A loop tyrosine, lying against two helices of the binder, marked the site on this target, a DUF3298 domain-containing protein from Halomonadaceae. All structures and binding changes described here were computed, not measured.

Target sequence: MLRYSIGLTVISLLLLGGCQSSDDAPAEPLKLASIAVEKEYFAPGCQEAQCSTVTVSALMFPQSPELTDQLQKRLLTLAMGITEEGALPADGWDAYAQNFFELAEEDNRTAPGTMTSEALLEAKVYGQHNDLLILELESYVYHAGQAHGLPMTEFMVIDERLQRVVDPEDMLLEGQQEAFQALLDQAHQRWITELGHDEQFAVSWPLSENRNIAPLATAWEVKYNVYDIAPYAVGQPILTLPLDALEGIAKPRYLGK

Starting minibinder, 63 residues: MSRDEREEEEREEEILRIKKREWMEMDDKEAAREFIYLLGNADDEFDEKLVLEAYKEVKRERR

That tyrosine, Y227, was contacted by binder L39 from helix 2 and by E48 and L52 from helix 3. Helix 3 also reached target W205, P231 and Y232. Helix 2 ran past target I82 and T83, the H143–H148 loop and a helix bearing the acidic E106 and D107. Each variant was made from the best design so far, called the working design, and compared with it.

## Variant 1

F35T+G40F ranked about level with the starting design and was not kept. On helix 2, the smaller T35 gave up the contact of F35 with target I82. G40 had only grazed target A147 and H148, whereas F40 lay against Q146, H148, G149, L150 and Y227. The gain at one position may have offset the loss at the other.

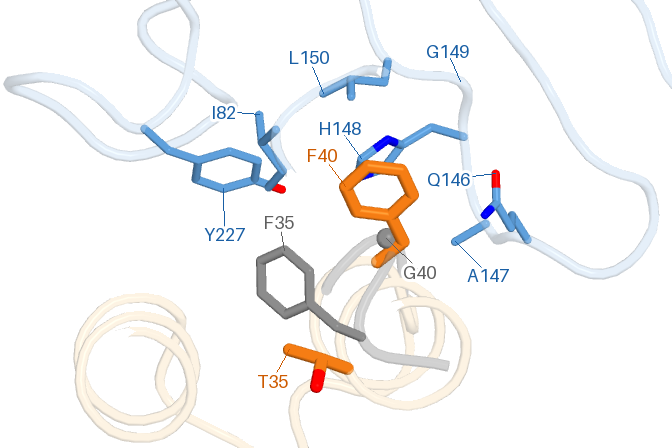
G40F and F35T, with old side chains in gray, new ones in orange, and target residues including I82, H148 and Y227 in blue. Only one of the repeated predictions is pictured each time, with dashes for its possible hydrogen bonds; the description keeps to bonds found in a majority of the models.

## Variant 2

L39V+Y55N underperformed in silico. Binder L39 had rested on target Y227, while Y55 on helix 3 only brushed T83 and E84. The variant could not be placed reliably on the target, so its contacts were unknown. A shorter, β-branched valine may have reached the tyrosine ring less well.

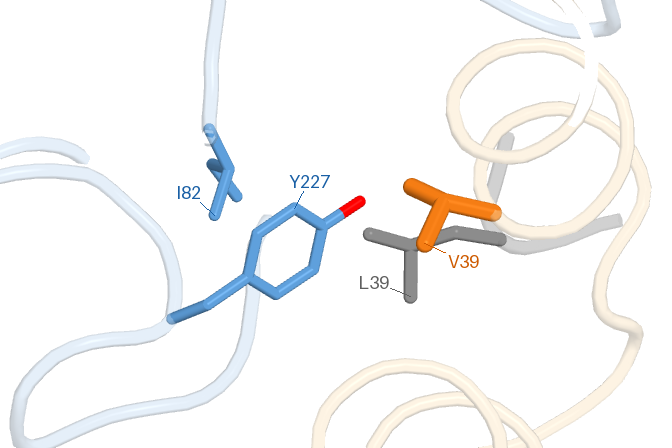
L39V beside target I82 and Y227.

## Variant 3

Predicted binding was weaker with Y37L+L52I. Binder Y37 on helix 2 had covered target G145 and Q146, and L52 had touched both W205 and Y227. No dependable arrangement emerged for the variant. Both replacements were hydrophobic, which suggested that side-chain shape mattered at one or both positions.

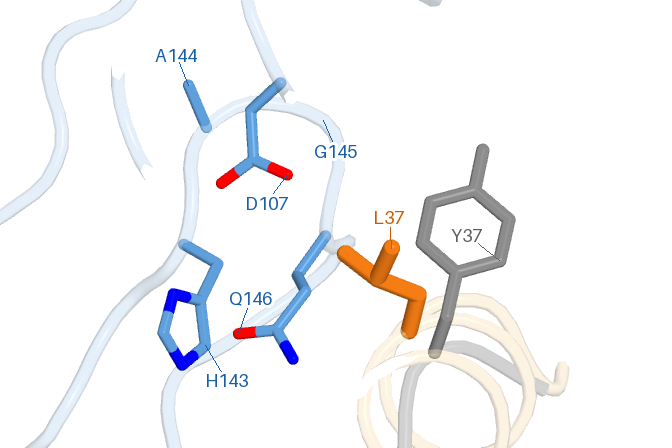
Y37L with target D107 and the loop from H143 to Q146.

## Variant 4

K29N+E45M ranked lower than the working design. Binder K29 on helix 2 had scarcely reached target E84, and E45 on helix 3 had leaned on P231. The variant's placement was uncertain, and these modest earlier contacts offered no clear explanation.

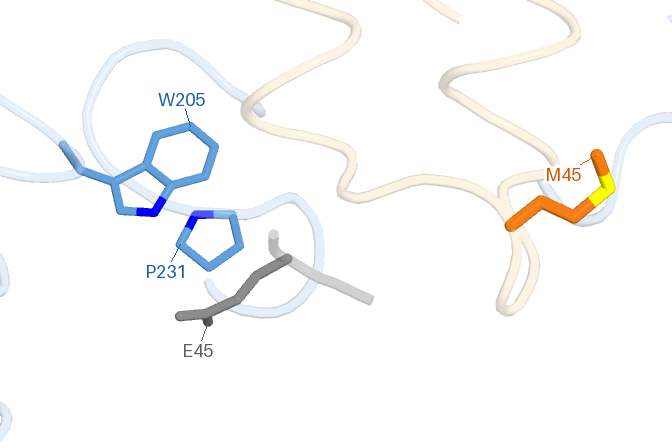
E45M near target W205 and P231, with the variant overlaid on the earlier design's pose.

## Variant 5

By the model, Y55E+K59A was less likely to bind. On helix 3, Y55 had skirted target T83 and E84, and K59 had lain against E84. The new interface was unresolved, but adding a carboxylate and removing a positive charge near the acidic target E84 and E85 may have created repulsion.

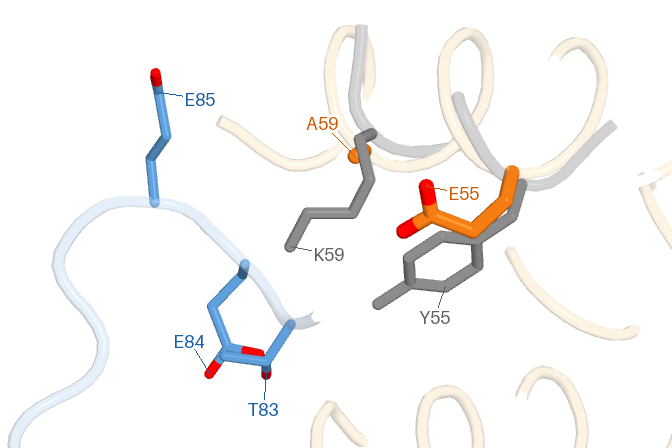
K59A and Y55E by target T83, E84 and E85, with the variant superposed on the earlier design's pose.

## Variant 6

E48R+L52Y was predicted to destabilize the complex. Binder E48 had contacted target Y227 and hydrogen-bonded to the Y232 backbone, while L52 sat against W205 and Y227. The variant had no trustworthy bound position. Two larger side chains one helical turn apart may have crowded this aromatic patch, and the charge reversal could also have disturbed the hydrogen bond.

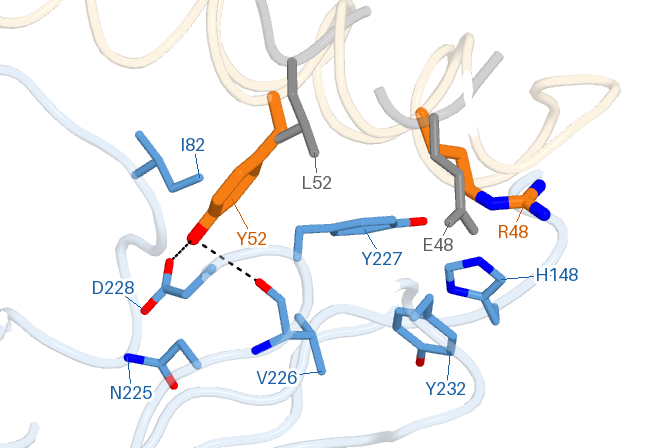
L52Y and E48R among target residues including I82, Y227, D228 and Y232.

## Variant 7

Y37E+L52R also ranked lower. It put charges where binder Y37 had met target G145 and Q146 and where L52 had met W205 and Y227. The new contacts could not be established, but the cost of stripping water from charged groups at these surfaces was a plausible cause.

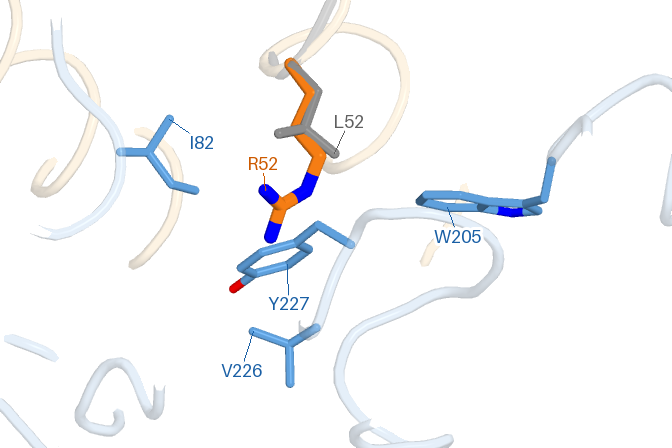
L52R near target I82, W205 and Y227, with the variant laid over the earlier design's pose.

## Variant 8

Y55F+K59M gave weaker predicted binding, leaving the starting sequence as the working design. The edits removed a hydroxyl near target T83 and E84 and a positive charge beside E84, and the resulting geometry was uncertain. Both variants lacking binder K59 fared worse, consistent with a useful attraction to the acidic loop, although both also altered Y55.

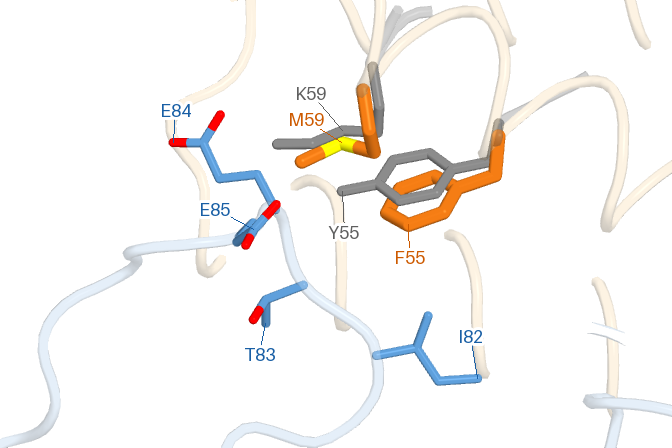
K59M and Y55F alongside target I82, T83, E84 and E85.

## Variant 9

Y37F+G40S ranked far higher and became the working design. Binder F37 kept the tyrosine's contacts with target G145 and Q146 and extended them to H143 and A144. S40 settled against target Q146 and made a backbone hydrogen bond to H148, where glycine had hardly engaged. On helix 3, E48 gained contacts with target W205 and P231.

Losing the hydroxyl may have let the ring fit the loop more closely, while serine may have filled a small gap. Neither edit was tested alone, so the credit belonged to the pair.

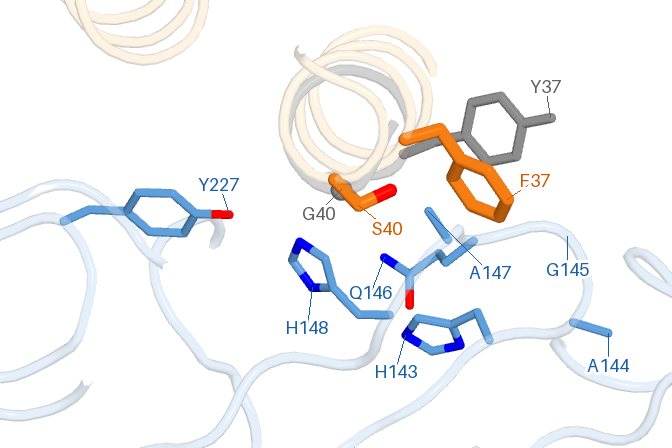
Y37F and G40S with the target's H143–H148 loop and Y227.

## Variant 10

Predicted binding was much weaker for S40H+N41L+E45M, whose position on the target was poorly defined. In the working design, binder N41 only skimmed target G145 and A147, and E45 had no persistent partner. S40 was closely engaged with target Q146 and H148, making its replacement a reasonable suspect. Bulk alone was a doubtful explanation, since variant 1 had tolerated phenylalanine there.

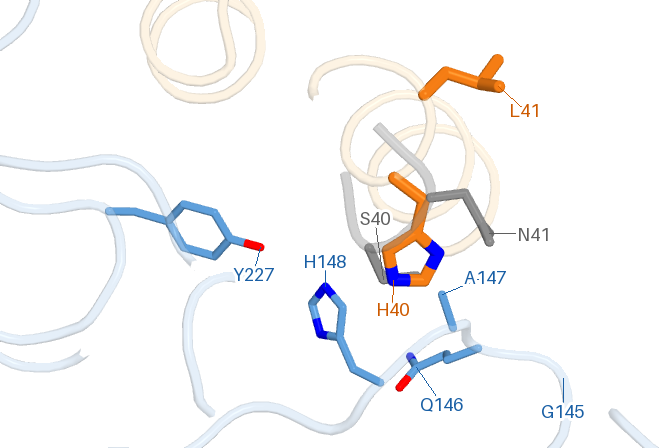
S40H and N41L next to target G145 through H148 and Y227.

## Variant 11

A32I+L52K underperformed by a wide margin in silico. On helix 2, I32 kept the alanine's contact with target T83 and added E84, but binder F35 and I36 lost T83, and F37 lost A144. K52 hydrogen-bonded to the target Y227 backbone in place of the leucine's nonpolar contacts with W205 and Y227. That was probably a poor exchange, and the bulkier I32 may also have displaced its neighbors.

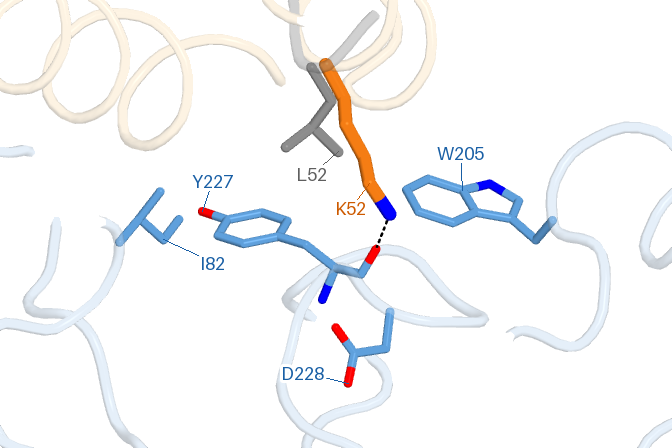
L52K with target I82, W205, Y227 and D228.

## Variant 12

The model rated L39P+N41M far less likely to bind. Binder L39 had supported target Y227, whereas N41 was marginal to the interface. No reliable complex was obtained. Proline lacks a backbone amide hydrogen, so it may have distorted helix 2 as well as removing the leucine contact.

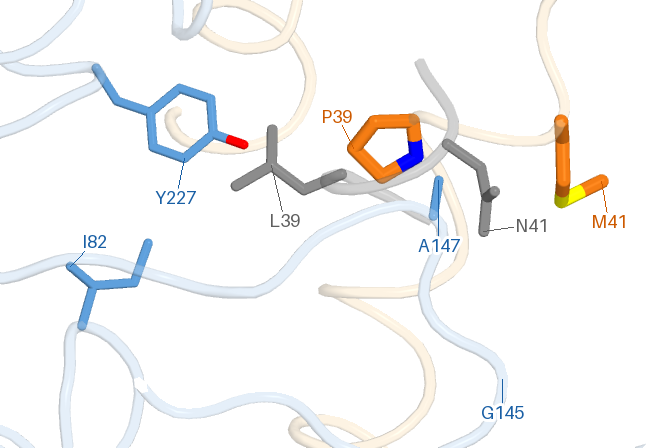
L39P and N41M near target I82, G145, A147 and Y227, with the variant overlaid on the earlier design's pose.

## Variant 13

E8R+I36L+E48Q outperformed the working design in silico and replaced it. Position 8 on helix 1 had no lasting target contact before or after. Binder L36 retained target T83 but lost I82, and Q48 preserved the glutamate's contacts with W205, Y227 and P231 and its hydrogen bond to the Y232 backbone. Elsewhere, binder S40 gained a hydrogen bond to the target A147 backbone and Y55 reached T83, while F37 lost H143 and A144.

These mixed changes did not clearly explain the gain. A less negative binder may have suited the acidic target.

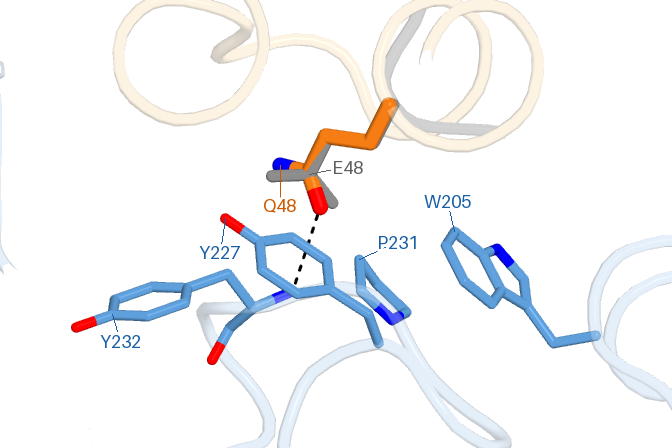
E48Q amid target W205, Y227, P231 and Y232.

## Variant 14

R33K+L36I+F37Y ranked lower and was discarded. On helix 2, K33 kept the salt bridge to target D107 but lost the arginine's contact with E106 and hydrogen bond to T110. Binder I36 regained target I82, and Y55 lost T83. Y37 exchanged the contact with target G145 for H143 and Q146, and hydrogen-bonded to D107 and the A144 backbone. The new bonds may not have repaid the cost of burying a hydroxyl or losing arginine's broader reach.

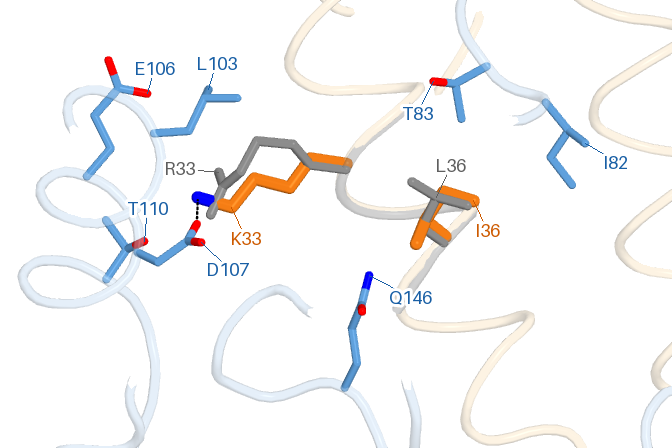
R33K and L36I with target residues including I82, T83, E106, D107 and T110.

## Variant 15

L39F+L52M was predicted to destabilize the complex severely. Both binder leucines had lain against target Y227, with L52 also meeting W205, and the variant could not be positioned with certainty. As in variant 3, hydrophobicity alone appeared insufficient. A broad ring and a flexible thioether may have matched this surface less well than the leucines.

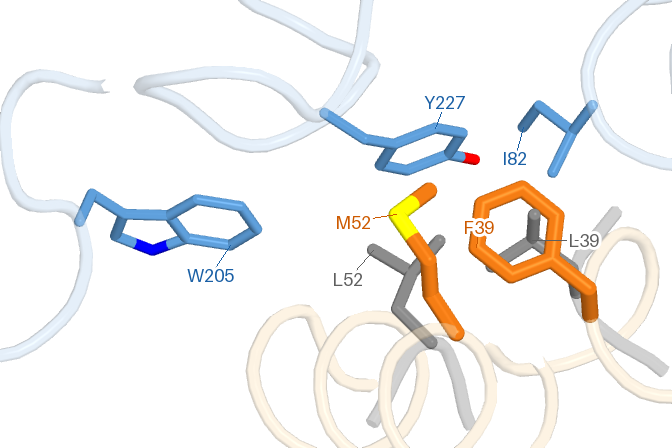
L52M and L39F beside target I82, W205 and Y227.

## Variant 16

Predicted binding was stronger with E30K+E45A, and both edits were carried forward. Position 30 on helix 2 had no consistent target partner as either residue, and A45 touched target P231 as the glutamate had. Binder R33 gained a contact with target L103 and a hydrogen bond to H143, and F37 regained H143. Removing two more carboxylates may have eased repulsion from the target, and alanine may have steadied helix 3, but these effects were not separated.

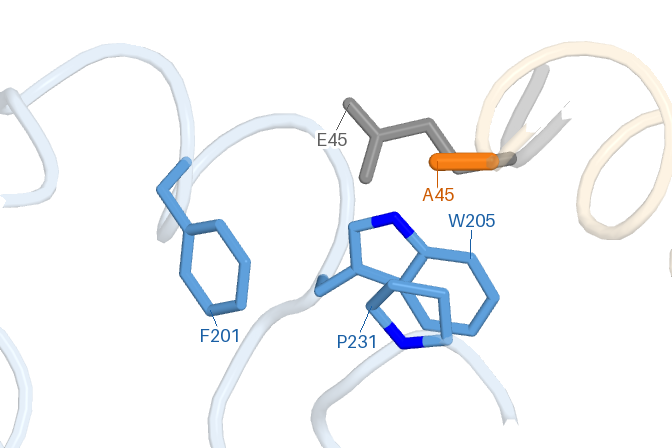
E45A near target F201, W205 and P231.

## The resulting design

Variant 16 was the best overall. It carried E8R+E30K+I36L+Y37F+G40S+E45A+E48Q, ranked far above the start and had a confidently predicted interface.

Final sequence: MSRDEREREEREEEILRIKKREWMEMDDKKAAREFLFLLSNADDAFDQKLVLEAYKEVKRERR

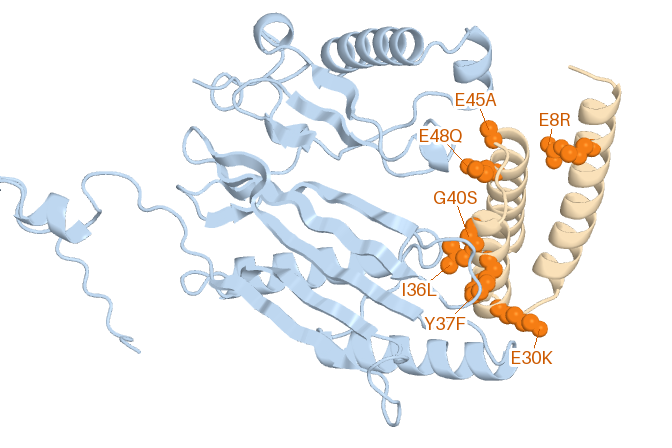
The whole final complex, with the target in pale blue, the binder in pale orange and side chains that differ from the start as orange spheres.

## What the predictions favored

At the target's aromatic patch, the predictions favored leucine at binder positions 39 and 52, both against Y227 and the latter also against W205. Every variant replacing either ranked lower, although each carried more than one edit. Binder Q48 spanned target W205, Y227 and P231 while hydrogen-bonding to the Y232 backbone. A small A45 sufficed at target P231, and K49 met W205 and the S204 backbone.

Along the target's H143–H148 loop, the favored pairing was a nonpolar aromatic ring at binder position 37 and a small hydrogen-bonding serine at 40. Binder A32, F35 and L36 provided nonpolar cover for target I82 and T83, and R33 linked D107, H143 and L103. The last two gains both made the binder less negative, suggesting a preference in overall charge.

The changes to avoid, as judged from combined edits, were charged or reshaped side chains at binder position 52, valine, proline or phenylalanine at 39, nonaromatic residues at 37, methionine at 45, and replacement of Y55 and K59 together beside target E84.